How does a small protein grip a surface where hydrophobic side chains lie among charged ones? This site on a STAS/SEC14 domain-containing protein from Colwelliaceae mixes methionine, isoleucine and aromatic rings with arginines and an aspartate. A binder has to cover nonpolar surface without stranding those charges.

The target sequence is MNKHLDSYYKMVKKGNILLVEVQRLTGEQTIEQYHQDMIDLTLEMKHQPWASLVVYRGNGVFTPEIESHIVDITKFRAKNNMVANATVLLENAHADIQQMQLRRIYSSCSMPFFVFSNIDSAETWLTDFLKQQPQAM

The starting minibinder, two helices joined by a long loop, is MRPKTREELFEEALAAFLEELRADPDYYAPGPYSPDDGGPYPNDESRRKWERIERAYDRFLEEFEAA

A model of the two together, with the target as the first chain:
């Protein structure tokens, strides 16, 4: 096995934050499953303002085809009460480009988006951001 | 020996693009895109350098998709 890590993702709800871990999102079947899982979790979380914390591990710049899927998923989440995204990039030789790619994706949805050097900082920012959101009584 | 997937071709092309980009003496490596720093652009010069990187990446994508 070479040093290159295999493709996988994991999604966990943590209150009103969806924690997403991504390692090399590649392959049509994997992106289709990722898309469907995002839809399902969004429908579960949409009743309160919520946010995502996405941790990318490894070199993960999306191909144009995969980027298009991510834009569609992000538009759906934005229409369903997602209010922010915080991202952490780990072990990533392409981080400069991936930051730009992600910023353009979230900007296309008018979604607040920032990249943090560590998970604790990202979670703190999202927690404070969510406290400032109007909430259902 | 099998044909490379589109993902493999993209990764190879991207690696070559980054090698050329980072060899440019005007290359600016932005830090994290964080709210604590007021965003990734501390001043107009930094913003213009980053926008040049974005345009270079857009040209790279156009060439990759045309190939």
């Amino acid at each position: 096995m070479n040093k290159h890590l295999d493709s996988y993702y994991k999604m966990v709800k943590k209150g009103n934050i969806l924690l997403v871990e991504v390692q090399r999102l590649t392959g049509e079947q994997t992106i289709e499953q990722y898309h469907q899982d995002m839809i399902d979790l969004t429908l579960e979380m949409k009743h309160q303002p919520w946010a995502s914390l996405v941790v990318y591990r490894g070199n993960g710049v999306f191909t144009p085809e995969i980027e298009s899927h991510i834009v569609d998923i992000t538009k759906f989440r934005a229409k369903n009460n997602m209010v922010a995204n915080a991202t952490v990039l780990l072990e990533n030789a392409h981080a400069d480009i991936q930051q730009m790619q992600l910023r353009r994706i979230y900007s296309s949805c008018s979604m607040p988006f920032f990249v943090f050097s560590n998970i604790d900082s990202a979670e703190t920012w999202l927690t404070d951001f969510l406290k400032q959101q109007p909430q259902a009584m | 020996m099998r044909p490379k997937t589109r993902e493999e071709l993209f990764e190879e092309a991207l690696a070559a693009f980054l090698e050329e980009l980072r060899a440019d003496p005007d290359y600016y490596a932005p830090g994290p895109y964080s709210p604590d720093d007021g965003g990734p652009y501390p001043n107009d010069e930094s913003r213009r350098k980053w926008e040049r990187i974005e345009r270079a990446y857009d040209r790279f994508l156009e060439e990759f998709e045309a190939a």

All structures here are computed, and every binding verdict comes from those predictions rather than from measurement. Each mutant is built on the working design, the best so far, and compared with it. Residues belong to the binder unless marked as the target's.

Is D36->S + L61->I predicted to gain affinity? No, it stays about the same. Loop position 36 has no steady contact with either side chain. On the second helix, I61 rests against target P64, which leucine only grazes, while Y33 loses some packing. The starting design stays.

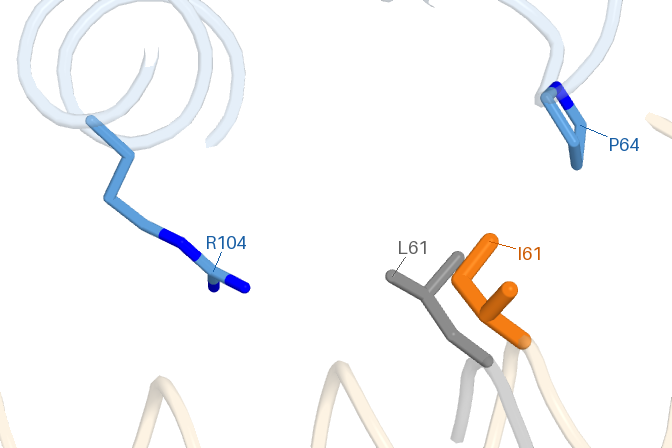
L61->I near target P64 and R104, with the old side chain gray, the new one orange and target residues blue. These views use one predicted model apiece and draw its polar contacts as dashes; the text goes by what most predictions agree on, which may be fewer bonds.

Suppose P35->Q + W50->F is claimed to bind better. Do the predictions agree? No, they have it binding worse. P35 lies against target F114, F116 and W125, whereas polar glutamine finds no steady partner, and nearby Y33 loses packing too. F50 covers target M100 as tryptophan does, so the loop is the likelier culprit.

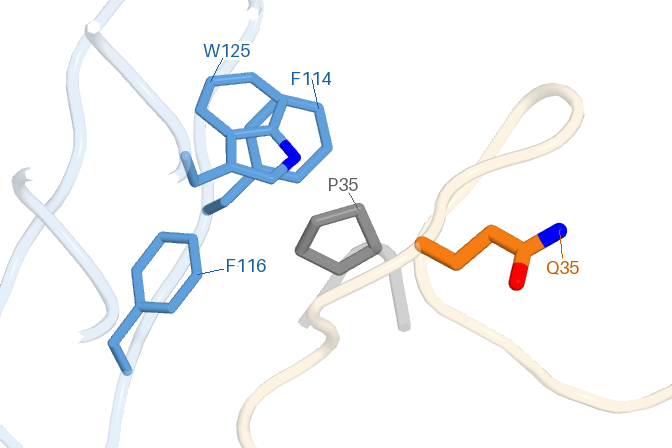
P35->Q with target F114, F116 and W125.

Is the predicted effect of P35->A + E54->D on affinity positive, negative or null? Negative. Of proline's aromatic neighbors, alanine keeps only target F114. On the second helix, the shorter D54 still meets target M100 but moves its salt bridge from target R103 to R104. Either edit could be responsible.

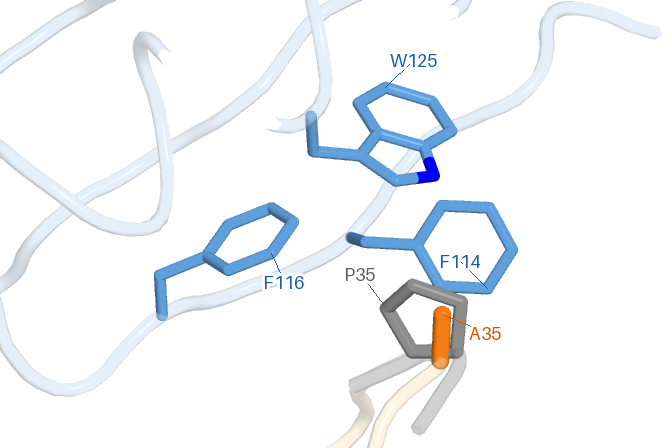
P35->A with target F114, F116 and W125.

Does R22->H + Y33->D + W50->F raise modelled affinity? Yes, plainly. Y33 packs against target R103, but D33 pairs with its charge, while keeping the backbone hydrogen bonding to target V115. F50 spreads from target M100 onto Q99 and R103. On the first helix, H22 hydrogen-bonds to target D96, replacing arginine's salt bridge and its bond to the target A93 backbone.

An acid beside arginine is an appealing explanation, though no edit is isolated. All three enter the working design, where P30 and P32 gain packing and E54 now pairs with target R104.

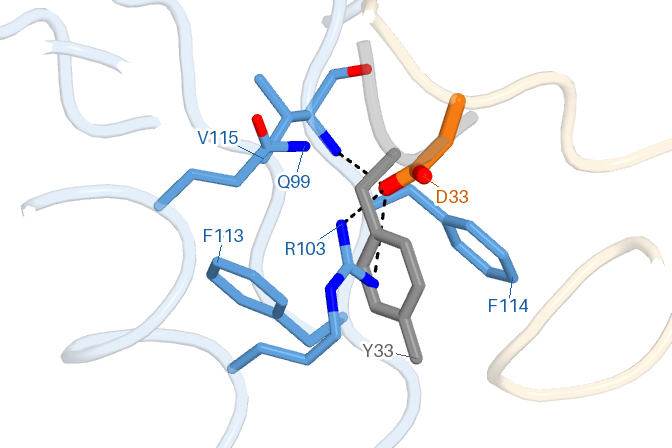
Y33->D with target Q99, R103, F113, F114 and V115.

Would the models support calling E11->Q + L14->Q a better binder? No, they make it far worse. Neutral Q11 cannot keep the salt bridge to target R24. Q14 still touches target V61, but offers an amide to a hydrocarbon, and F10 slips off target V61 and F62. Together the edits probably loosen the first helix.

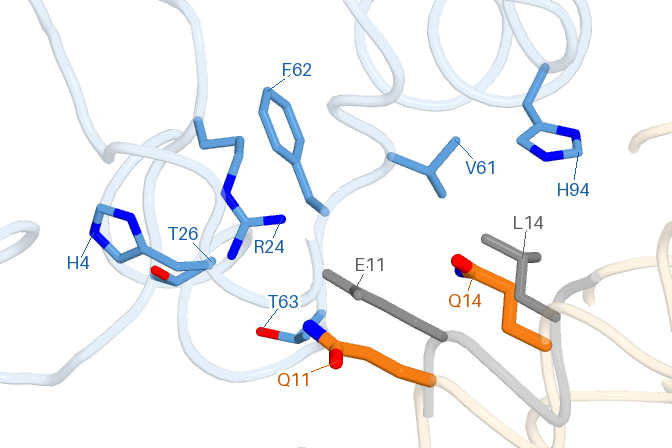
L14->Q + E11->Q near target R24, V61, F62 and T63.

Is A29->L + E54->D expected to help affinity, hurt it or do nothing? It hurts badly. D54 preserves the contacts with target M100 and R104. L29 presses on target D96, which alanine merely brushes, while P30 leaves that residue and G31 loses its backbone hydrogen bond to target Q99. Added bulk may unseat the loop, although the shorter acid could contribute.

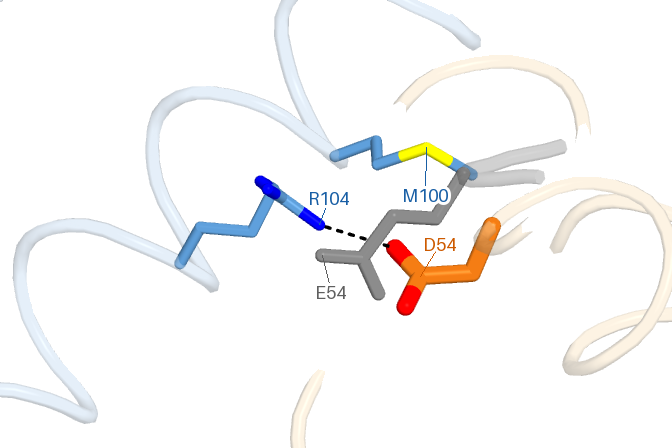
E54->D with target M100 and R104.

Is F10->K + D33->E + E65->T a predicted gain in affinity? No, it is a large loss. The mutant cannot be placed on the target with confidence, so its contacts are unknown. In the working design, F10 covers target V61 through P64, D33 pairs with target R103, and E65 skims target P64. Trading a well-packed ring for a charge is a plausible cause, but unproven.

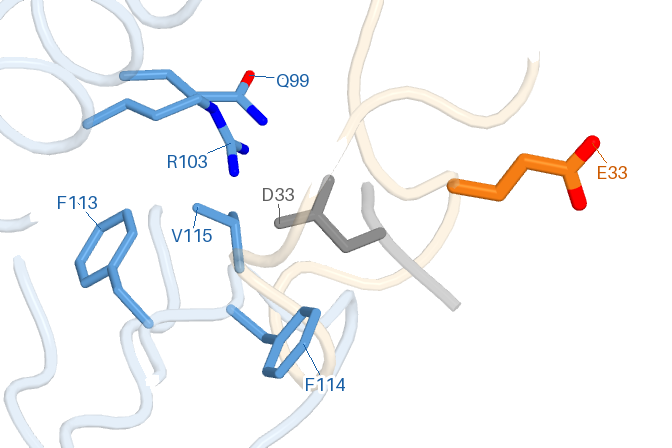
D33->E, laid onto the earlier design's pose, with target R103, F114 and V115.

Take the claim that A29->V + P35->E + E54->T binds better. Does the modelling agree? No, it binds worse. V29 only brushes target D96, E35 leaves proline's aromatic partners, and uncharged T54 keeps target M100 but cannot form the salt bridge to target R104. P30 and G31 again lose their hold, so the cost may be shared.

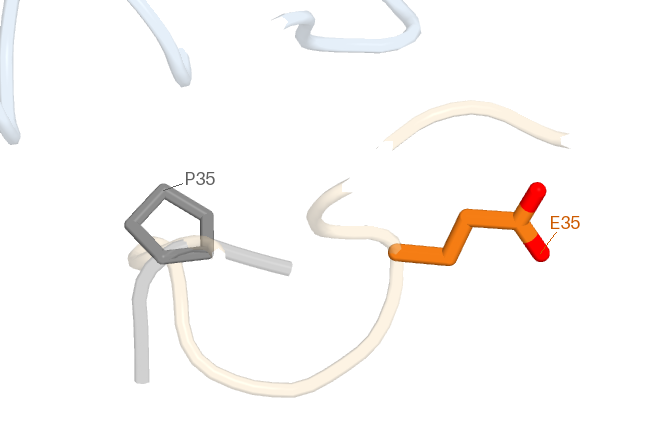
P35->E, with the old binder laid onto the new pose and no target residue close enough to draw.

Is the computed effect of D33->E + D58->F on affinity positive, negative or null? Negative. The longer E33 still pairs with target R103 and keeps its backbone bond to target V115, but loses aspartate's further hydrogen bond there and the packing on target F114 and V115. On the second helix, F58 merely leans on target R104, where D58 forms a salt bridge. Both reach and charge may matter.

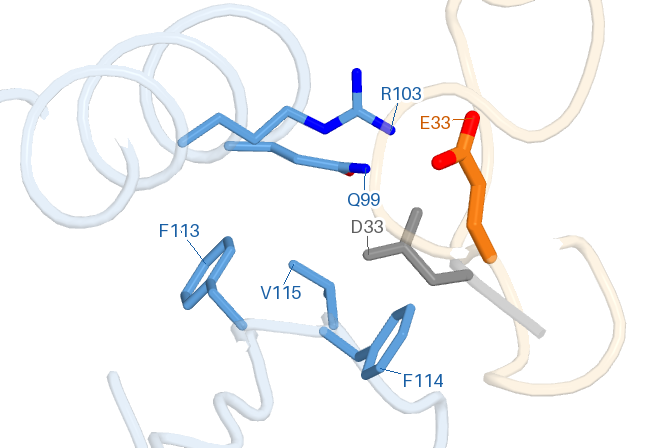
D33->E with target R103, F114 and V115.

Does L18->I + P35->G improve predicted affinity? Yes, plainly, and both edits join the working design. On the first helix, I18 meets target H94 and I97 just as leucine does. G35 gives up proline's aromatic contacts, so these are evidently dispensable. The contacts do not explain the gain. Glycine might allow a loop shape that glutamine, alanine and glutamate do not, or isoleucine might fit more snugly.

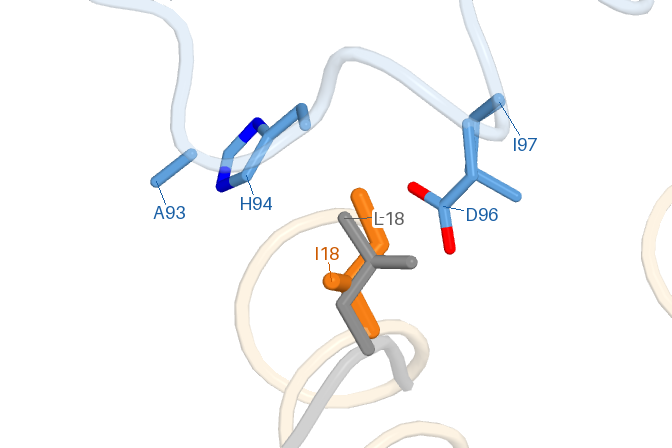
L18->I with target A93, H94, D96 and I97.

Should we expect D36->S + K49->R + L61->I to bind better? No, it is predicted to be about equal. Positions 36 and 49 have no steady target contact before or after, and leucine and isoleucine both rest on target P64. With so little changed at the interface, the working design stands.

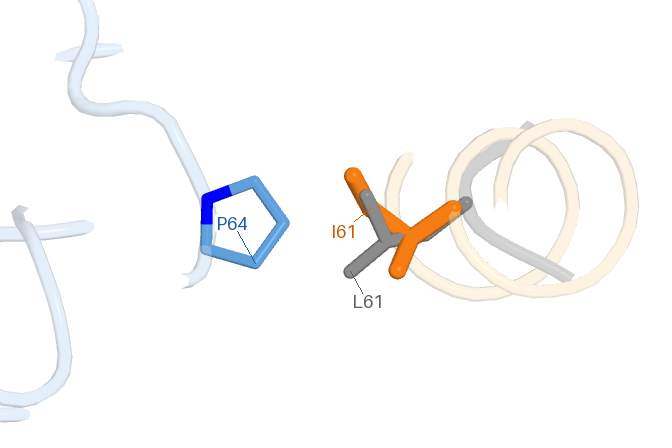
L61->I with target P64.

Which way does G39->Y + F50->S + I53->L move modelled affinity, if at all? Down. Y39 barely reaches target F114 from the loop, and L53 extends its packing from target M100 to D96 and I97. Small, polar S50, however, abandons target Q99, M100 and R103. The added packing apparently fails to make up for the missing ring.

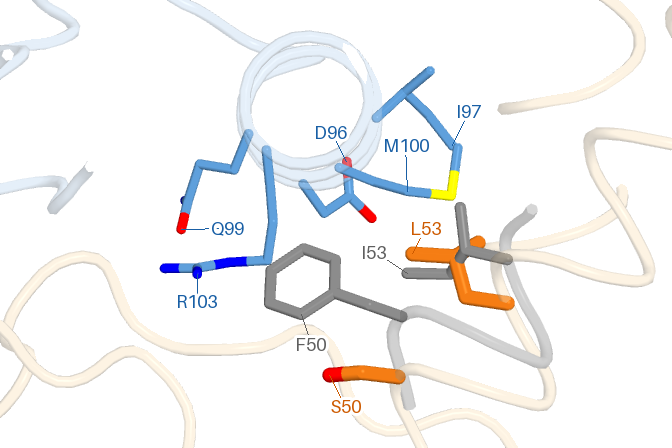
I53->L + F50->S with target D96, I97, Q99, M100 and R103.

Is E11->K + Y57->W expected to gain affinity? No, it loses affinity. K11 puts a positive charge beside target R24, turning attraction into likely repulsion. On the second helix, W57 keeps target I97 and M100 and reaches target V61, but lacks tyrosine's packing on target R104 and its hydrogen bond to target Q101. Each edit thus sacrifices a polar interaction.

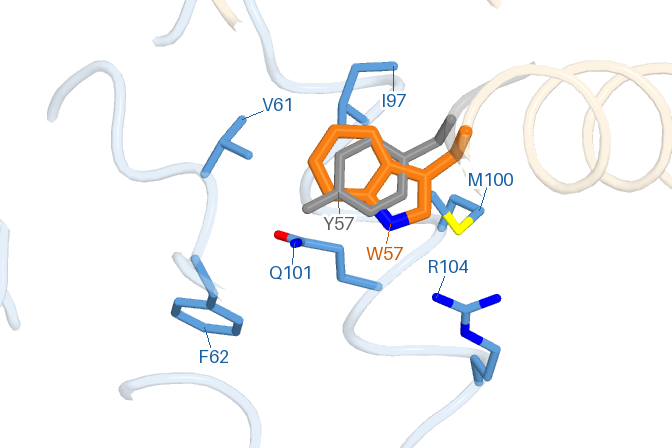
Y57->W with target V61, I97, M100, Q101 and R104.

Someone proposes that G38->V + E54->Y + Y57->V binds better. Do the predictions agree? No, it binds far worse, and the pose shifts. V38 packs on target V115 and F116, where glycine barely touches the surface. Y54 leaves target M100 and R104 for target F62, T63, P64, E67 and Q101, while V57 has no steady contact. Removing both the acid and the ring probably dislodges the second helix.

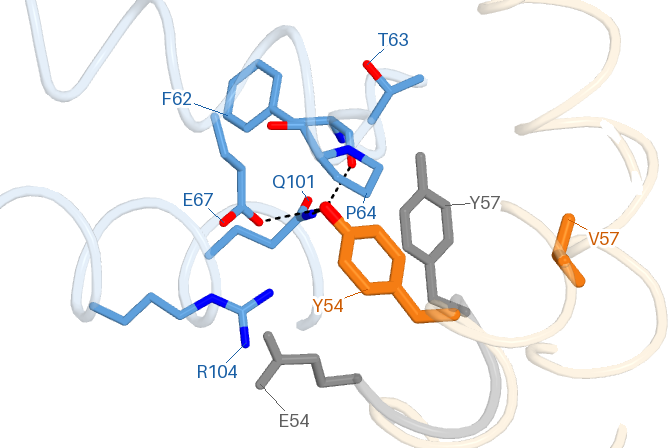
E54->Y + Y57->V, with the old binder laid onto the new pose, near target F62, P64, Q101 and R104.

Is the predicted effect of E7->R + E11->G + F17->R positive, negative or null? Strongly negative, with a shifted pose. R7 trades glutamate's hydrogen bond to the target G27 backbone for one to target T26. G11 has no side chain to offer target R24, and R17 loses phenylalanine's light touch on target I97. A more positive first helix may be poorly suited to lying near that arginine.

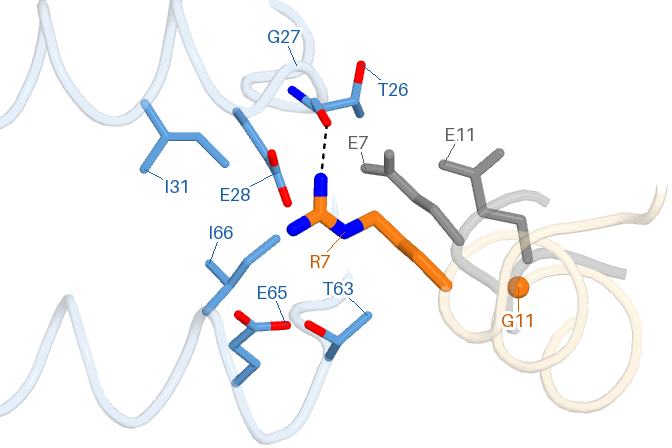
E7->R + E11->G near target T26, G27 and T63.

Does F50->N + E65->M strengthen modelled binding? No, it weakens it. M65 packs on target P64, which glutamate only skims, but N50 leaves target Q99, M100 and R103. Nearby I53 and Y57 lose contacts too. Asparagine and serine now tell the same story, suggesting that position 50 needs a broad nonpolar face.

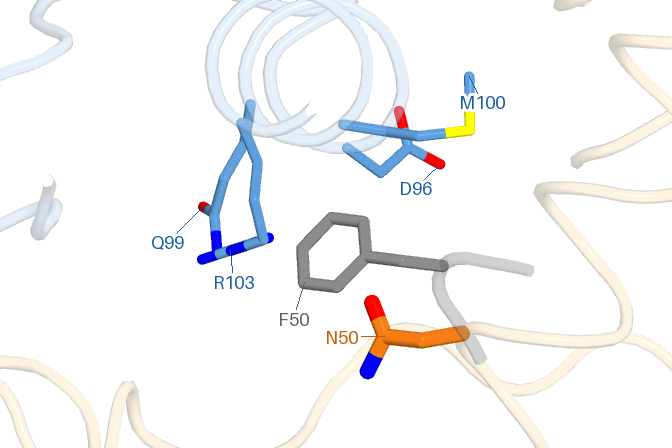
F50->N with target D96, Q99, M100 and R103.

Would you agree that F10->D + E11->Q + A29->W is a better binder? The predictions disagree, making it far worse. D10 keeps target T63 but loses the ring's contact with target F62 and P64, and Q11 forfeits the salt bridge to target R24. W29 presses on target D96, while D33 loses its backbone pairing with target V115. The first helix and the loop both seem to suffer.

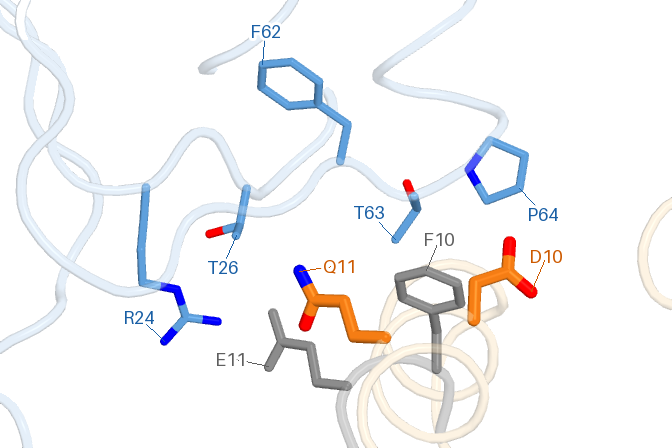
F10->D + E11->Q with target R24, F62, T63 and P64.

Is H22->R + D58->W + L61->A predicted to help, hurt or leave affinity alone? It hurts greatly, and the pose shifts. R22 restores the salt bridge to target D96 and the bond to the target A93 backbone. W58 replaces charge pairing with packing at target R104, and small A61 barely reaches target P64. The regained salt bridge does not appear to offset these losses.

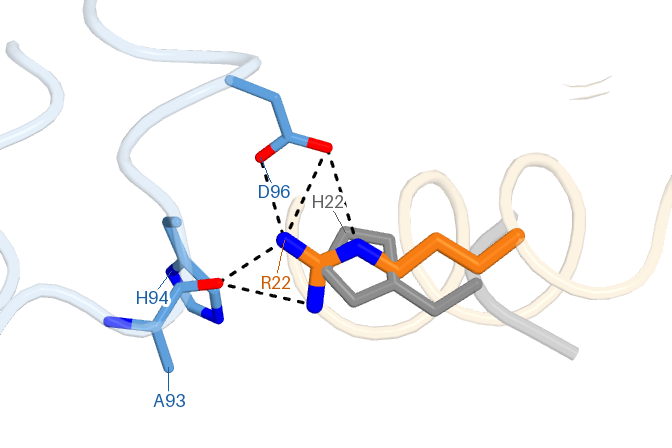
H22->R with target A93, H94 and D96.

Is D33->Y + Y41->F a gain in computed affinity? No, affinity falls. Y33 packs on target Q99, R103 and F113, but loses aspartate's salt bridge to target R103 and its hydrogen bonds to target V115. Position 41 goes from no steady contact to a graze of target R103. Since that change is minor, the result suggests that aspartate suits position 33, without isolating it.

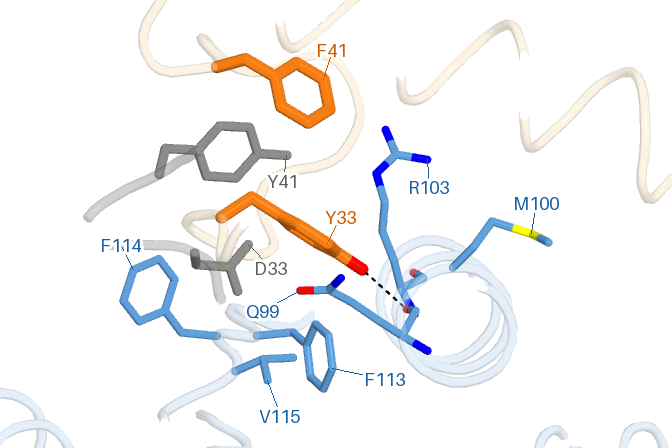
D33->Y + Y41->F with target Q99, R103, F113, F114 and V115.

The best design overall carries L18->I + R22->H + Y33->D + P35->G + W50->F. It is predicted to bind far better than the start, and its interface is modelled with confidence.

Its sequence is MRPKTREELFEEALAAFIEELHADPDYYAPGPDSGDDGGPYPNDESRRKFERIERAYDRFLEEFEAA

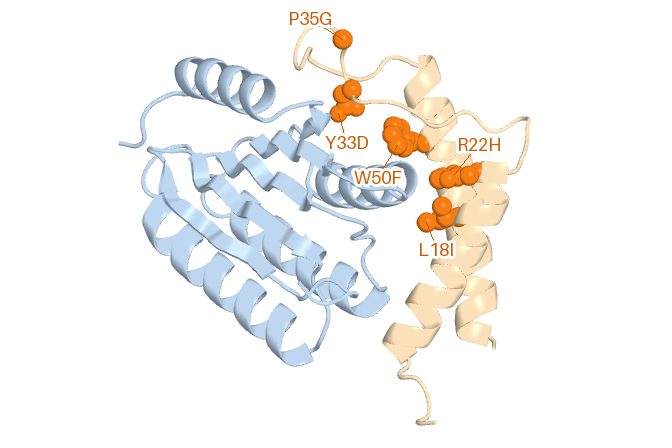
The final complex, with the target pale blue, the binder pale orange and side chains that differ from the start as orange spheres.

What, then, does this target want? The predictions favor acids facing its arginines, with E11 at target R24, D33 at target R103, and E54 and D58 at target R104. The short acid at 33 also suits a loop that hydrogen-bonds to the target V115 backbone.

Among these charges, they favor F10 over target F62, T63 and P64, and rings at 50 and 57 around target M100, with Y57 also bonding to target Q101. Aliphatic side chains suit position 14 at target V61, 18 at target I97, and 61 at target P64. H22 and Y27 supply hydrogen bonds to target D96.

The predictions disfavor removing or altering those acids, putting charged or small polar residues in place of the rings, and adding bulk at 29. Glycine is the best-supported choice at 35, while the substitutions at 36 and 49 make little difference. Because every mutant combines edits, these preferences remain inferences, firmest where several mutants agree.